The surface this nanobody covers, on a bacterial BRCT domain-containing protein, combines a largely nonpolar patch with neighbouring loops that offer exposed backbone for hydrogen bonding.

Target sequence: MTDSVLAFFRQKENQRIIEKLRQAGVRLEEKKTKAKDLPLAGLEFVITGRLDVSPRPEAEVRIKALGGKAGSDVTRKTNYLVVGTDPGSKLARAQSLGTTILSEEEFLKMLKEAEGKSK

Starting nanobody: QVQLQQSGGGLVQAGGSLRLSCAASGRTSDIYTLGWFRQAPGKEREFVGGIDLRTGFETYADSVRGRFTISRDDAKATVYLQMNSLKPEDTAVYYCATDTYPYFSSKEEYFDIWGQGTQVTVSS

The predicted pose of the binder on its target:
């Protein structure tokens, strides 16, 4: 057991404080940007492996259009890992962190439902 | 602060059903996820299933997939765990937990608010 465990907990606690301040409206003077009303606002996705139906650049554009973020690496901020064919080491990291795993089919369904509600 | 109150446990015959309730009170707008965990005697607490309240996406442990279903009543700030086709190995204390972080994780260390636990006993 090393000092990295203590640093991890301190980092987690700092993120909770920041998010709670944001939720309590500390940033309300930015006048409720329209991005916060989007269906995937506040959600971060990471894609690993090859997607068969939606090429990765197209998938990332759809995520961003719905208010989400497309990250390059799995971190504690990652909400969903989208797993295509031949996933690399990101799958193991997601499993270690307990990150929720989406198949491409589940991901596309989520996008389709979010796009239907963005009006 | 958020508080979680559980109800709905008990004794049931194998093959039967139970519905557990987890009612949230306090600043419930701060809740992003709700997870269900269980702990059988002499075993570590394990993830059962969870829901991301922002997307509605549900996830389940393999051992309960197809038998357990999460549902919610937003007006009552309550999440339910419907447990069908119960087996003796489902006997455990069940906990609901929430994480006020914007994460959705199956790892218990990411949940900072826990219900009091409710016993589910499944007899053969």
């Amino acid at each position: 057991m090393t000092d990295s465990v203590l640093a991890f907990f301190r980092q987690k606690e700092n993120q909770r404080i920041i998010e709670k301040l944001r939720q309590a409206g500390v940033r309300l003077e930015e006048k409720k940007t329209k991005a916060k009303d989007l269906p995937l606002a506040g959600l971060e996705f990471v894609i690993t492996g090859r997607l068969d139906v939606s090429p990765r650049p197209e998938a990332e554009v759809r995520i961003k259009a719905l208010g989400g973020k497309a990250g390059s690496d799995v971190t504690r901020k990652t909400n969903y890992l989208v797993v295509g064919t031949d996933p690399g080491s990101k799958l193991a990291r997601a499993q270690s962190l307990g990150t929720t795993i989406l198949s491409e089919e589940e991901f596309l369904k989520m996008l389709k439902e979010a796009e239907g509600k963005s009006k | 602060q958020v508080q979680l109150q559980q109800s709905g446990g008990g004794l049931v015959q194998a093959g039967g059903s139970l519905r557990l309730s987890c009612a949230a009170s306090g600043r419930t707008s701060d809740i992003y996820t709700l997870g269900w965990f269980r702990q059988a005697p002499g075993k570590e607490r394990e993830f059962v299933g969870g829901i991301d309240l922002r997307t509605g996406f549900e996830t389940y442990a393999d051992s309960v997939r197809g038998r357990f279903t999460i549902s919610r009543d937003d007006a009552k700030a309550t999440v339910y765990l419907q447990m069908n086709s119960l087996k003796p190995e489902d006997t455990a204390v069940y906990y609901c937990a929430t994480d006020t972080y914007p994460y959705f994780s199956s790892k218990e260390e990411y949940f900072d608010i826990w219900g009091q636990g409710t016993q589910v006993t499944v007899s053969s």

Residues are numbered sequentially along each chain, not by an antibody scheme. The binder's CDR2 covers target Leu43, Tyr80, Thr100, Leu102, Glu106 and Met110, while CDR3 reaches from the basic Arg76–Asn79 loop to Leu97–Thr100. All structures and binding outcomes here are computed, not measured. Each design is compared with the parent, the best sequence so far.

The G56N/Y103L/S105N design is predicted to bind much better than the starting sequence. Binder Asn105 keeps serine's hydrogen bonds to the backbone of target Leu97 and Gly98 and adds packing against Gly98. Leu103 still touches target Lys77 but gives up Arg76, and position 56 makes no lasting contact before or after. The closer fit at 105 may help, though no substitution is isolated. All three carry forward.

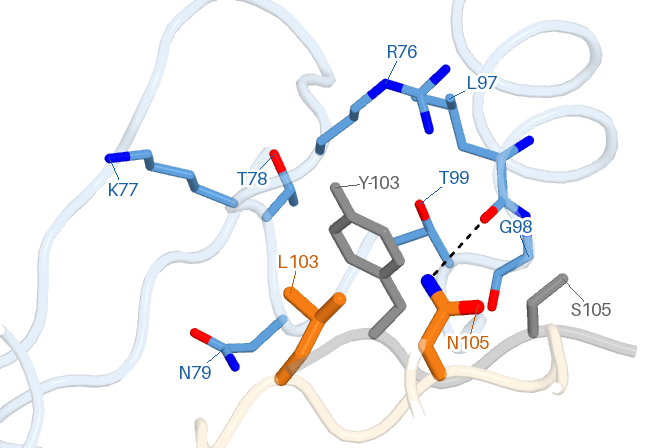
Y103L and S105N near target Arg76, Lys77, Leu97 and Gly98, with old side chains gray, new ones orange and target residues blue. Each close-up shows one of several predicted models, with close polar atoms joined by dashes; only those that persist from model to model count as bonds in the text.

The predicted outcome of Y101N/N105T/D112R for target engagement is a loss. Binder Thr105 hydrogen-bonds to target Gly98 but no longer to Leu97, Asn101 loses tyrosine's faint contact with Lys77, and position 112 stays out of contact. The pose shifts, breaking the contact of binder Leu103 with Lys77 and the backbone bond of Ser106 with Gly98. The parent stands.

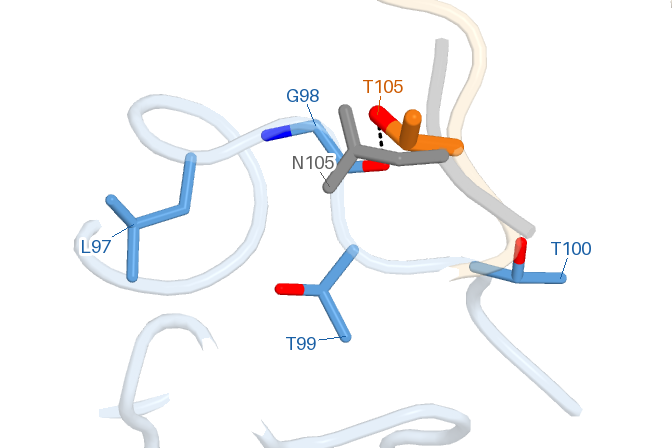
N105T beside target Leu97, Gly98 and Thr100.

Computed against the parent, T100D/N105D is strongly negative for binding, and the nanobody cannot be placed reliably. Binder Thr100 has no steady contact to lose. Asn105, however, can donate hydrogen bonds to target backbone carbonyls and aspartate cannot, which may contribute.

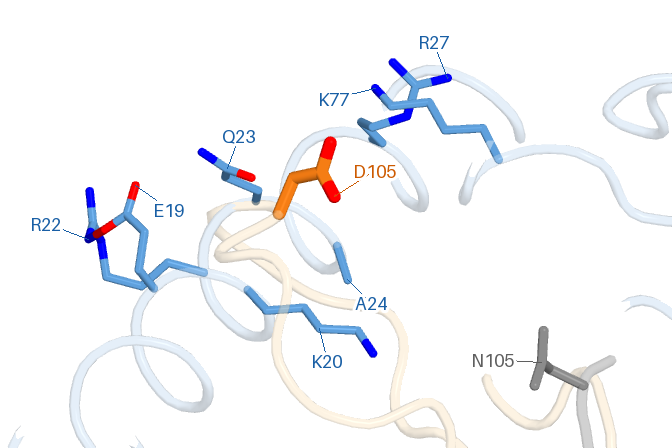
N105D overlaid on the parent's pose, with target Glu19, Lys20, Arg22, Arg27 and Lys77 among the residues drawn.

For F57M/L103V/K107R, the modelled interface is much weaker, with no dependable pose. Three contact sites change together: binder Phe57 on the patch around target Tyr80, Leu103 against Lys77, and Lys107 against Leu97 and Gly98. Losing the broad phenyl ring is a plausible cause, but the effects cannot be separated.

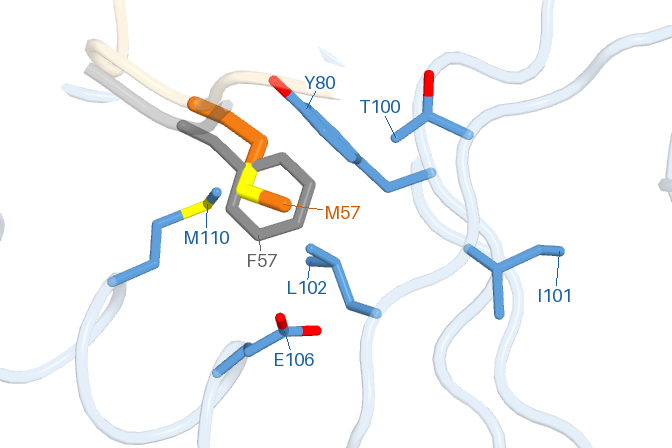
F57M beside target Tyr80, Thr100, Leu102, Glu106 and Met110.

F57H brings a predicted loss of engagement. Binder His57 still meets target Tyr80, Leu102, Glu106 and Met110, but not Thr100. This single substitution suggests that a smaller, more polar ring covers the patch less well, so phenylalanine stays.

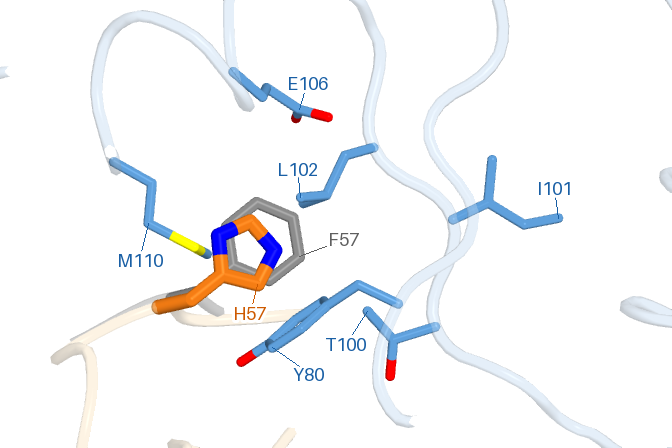
F57H among target Tyr80, Thr100, Leu102 and Met110.

Relative to the parent, Y32W/F104Q computes as far worse for binding and yields no trustworthy pose. Binder Tyr32, in CDR1, makes no steady contact, whereas Phe104 rests against target Tyr80 and Thr100 and forms a backbone hydrogen bond with Thr100. Polar glutamine may suit that spot poorly, or tryptophan may disturb the loops.

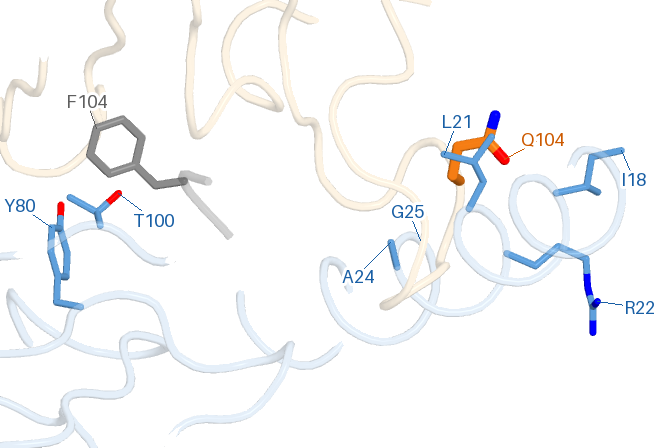
F104Q overlaid on the parent's pose, with target Leu21, Arg22, Tyr80 and Thr100 among the residues drawn.

The L103K design is expected to bind less well. Binder Lys103 trades leucine's contact with target Lys77 for packing against Arg76 and a hydrogen bond to its backbone. The pose shifts, and binder Asn105 loses its bond to Gly98. A positive charge may sit poorly beside this basic loop, despite the new hydrogen bond.

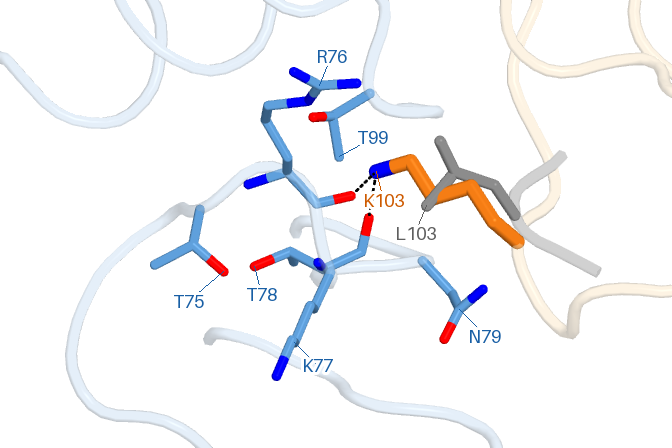
L103K beside target Arg76, Lys77 and Asn79.

For T100I, the predicted effect on engagement is a loss. Neither threonine nor isoleucine at binder position 100 touches the target steadily, so the contacts do not explain the result.

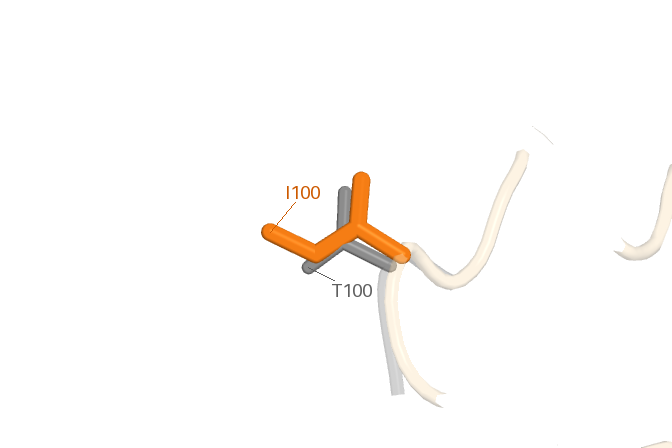
T100I with the parent overlaid on the new pose and no target residue near enough to draw.

The computed comparison of T55N/Y101W/F104M with the parent is strongly negative for binding, and the pose is uncertain. In the parent, binder Thr55 hydrogen-bonds to target Tyr80 and touches Met110, Tyr101 grazes Lys77, and Phe104 lies against Tyr80 and Thr100. Both CDR2 and CDR3 change, so no single substitution can be blamed.

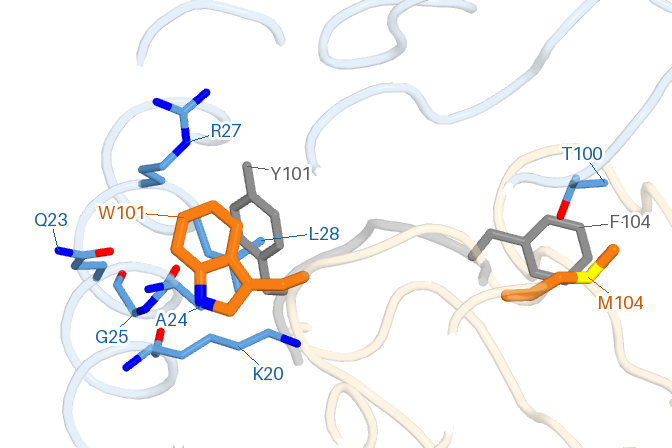
Y101W and F104M overlaid on the parent's pose, with target Lys20, Gln23, Arg27 and Thr100 among the residues drawn.

With E109G/Y110G, the interface is predicted to be much weaker, again without a reliable pose. Binder Glu109 has no steady contact, and Tyr110 only brushes target Arg76 and Leu97. So little contact is at stake that the cause may be indirect: adjacent glycines could leave CDR3 too flexible.

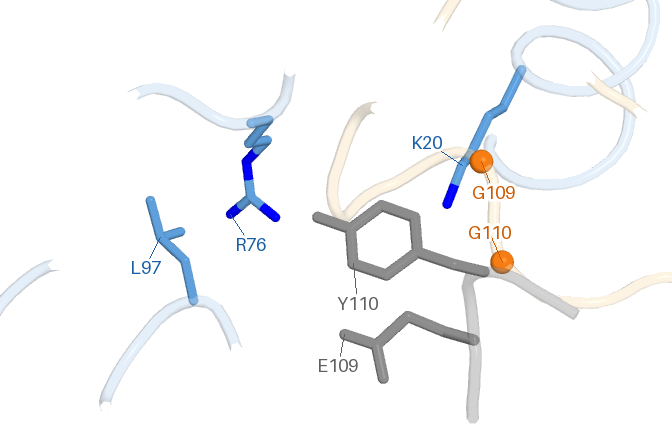
E109G and Y110G overlaid on the parent's pose, with target Lys20, Arg76 and Leu97.

The modelled outcome of S106P is a large loss of engagement. Binder Ser106 bonds to the backbone of target Gly98 through both its main chain and its side chain. Proline, with neither an amide hydrogen nor a hydroxyl, only skims Gly98 and Thr100. The pose shifts and binder Lys107 leaves Leu97 and Gly98, suggesting that serine anchors this stretch.

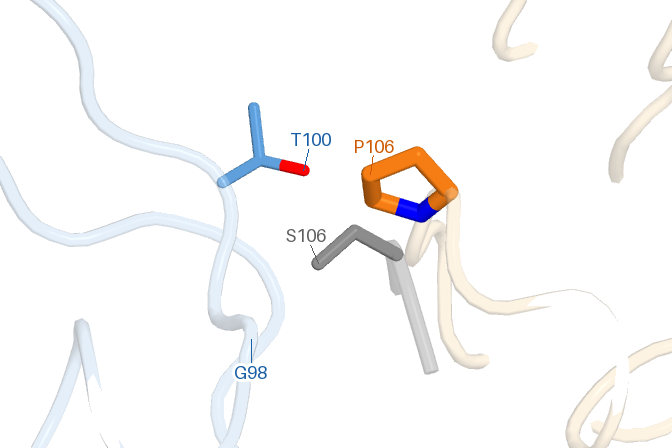
S106P beside target Gly98 and Thr100.

Computed against the parent, T55V is positive for binding. Binder Val55 gives up threonine's hydrogen bond to target Tyr80 but keeps the contact with Met110, and the pose shifts. Replacing a hydroxyl with a methyl group preserves the shape and probably suits these nonpolar surroundings better. This design becomes the parent.

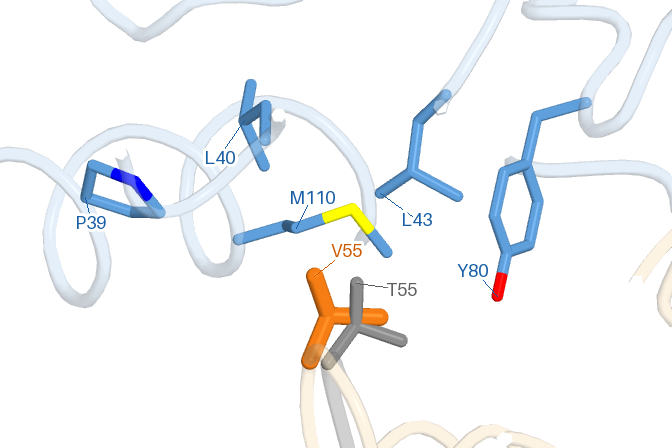
T55V among target Leu40, Leu43, Tyr80 and Met110.

The Y101R/D112I design is predicted to bind worse. In the new parent, binder Tyr101 leans against target Lys77; arginine loses that contact, perhaps through charge repulsion, while position 112 remains out of contact. As the pose moves, binder Thr59 leaves target Thr100, and Leu103 loses a backbone hydrogen bond to Asn79.

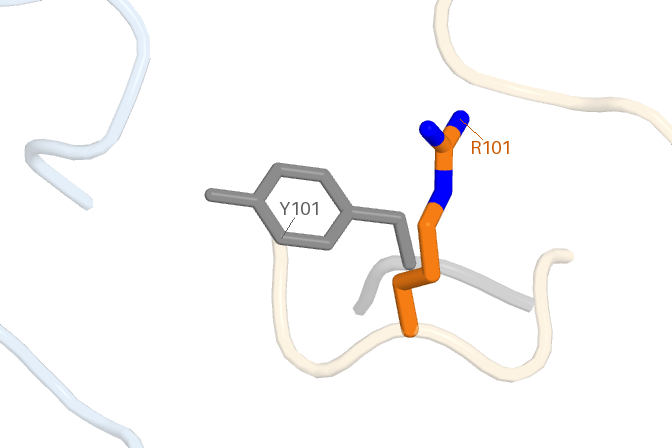
Y101R with the parent overlaid on the new pose and no target residue near enough to draw.

For R54V/F57L, the expected result is a large loss of engagement, with no credible placement. The substitutions shorten binder Arg54, which lies against target Leu43, and remove the Phe57 ring. This fits the earlier losses at position 57, although the change at 54 may also contribute.

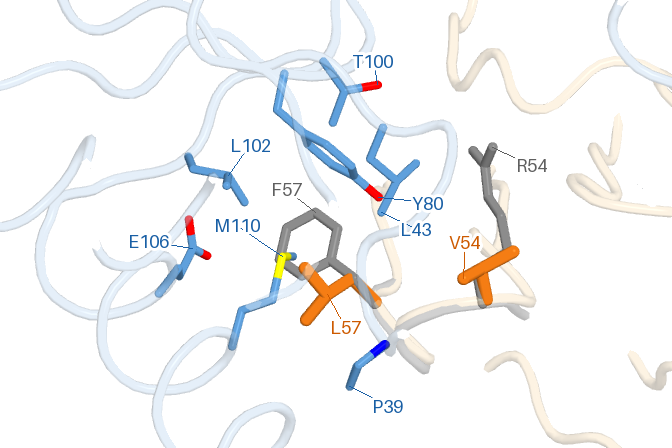
R54V and F57L overlaid on the parent's pose, with target Leu43, Tyr80, Leu102 and Met110.

Compared with the parent, P102G/F104L computes as strongly positive for binding. Binder Gly102 keeps the backbone hydrogen bond to target Asn79, and Leu104 keeps the one to Thr100 while losing phenylalanine's packing against Tyr80 and Thr100. Binder Leu103 exchanges its backbone bond to Asn79 for packing there, and Tyr110 settles against Arg76. A freer backbone and a smaller side chain may let CDR3 seat better, though neither is tested alone. Both substitutions are kept.

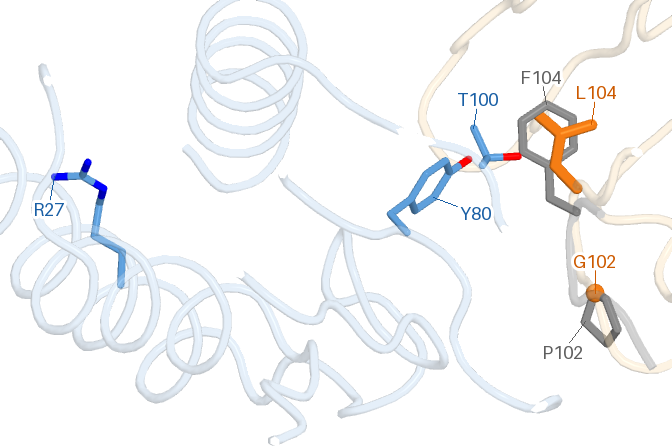
P102G and F104L with target Arg27, Tyr80 and Thr100.

This design is the best overall. It carries T55V/G56N/P102G/Y103L/F104L/S105N, has a confidently modelled interface, and is predicted to bind far better than the starting nanobody.

Final sequence: QVQLQQSGGGLVQAGGSLRLSCAASGRTSDIYTLGWFRQAPGKEREFVGGIDLRVNFETYADSVRGRFTISRDDAKATVYLQMNSLKPEDTAVYYCATDTYGLLNSKEEYFDIWGQGTQVTVSS

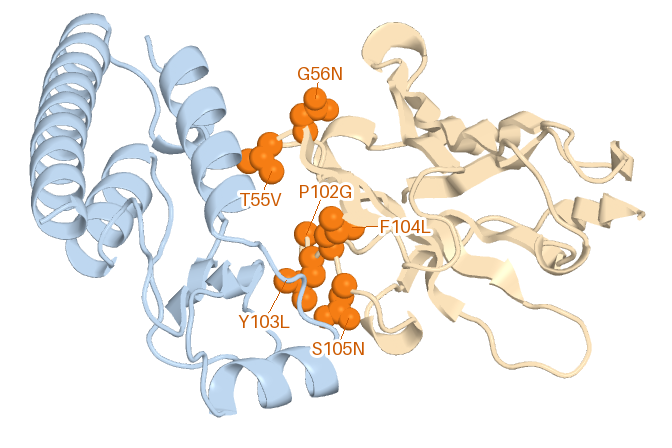
The final complex, with the target pale blue, the binder pale orange and side chains that differ from the start as orange spheres.

Against this target, the predictions favor nonpolar cover from CDR2: phenylalanine at binder position 57 across target Tyr80, Thr100, Leu102, Glu106 and Met110, and valine at 55 against Met110. Binder Asp52 supplies a hydrogen bond to Tyr80 and Arg54 lies against Leu43, though neither is tested alone.

From CDR3, they favor backbone hydrogen bonds from positions 102 and 104 to target Asn79 and Thr100, with glycine and leucine there as a pair. Small polar donors, binder Asn105 and Ser106, meet the target backbone at Leu97 and Gly98, where Lys107 adds packing. Uncharged binder Tyr101, Leu103 and Tyr110 line the basic Arg76–Asn79 loop.

The clearest things to avoid are proline at binder position 106, lysine at 103, histidine at 57 and isoleucine at 100. Combined substitutions also caution against other replacements at 57, aspartate or threonine at 105, arginine at 101, and glycines at 109 and 110.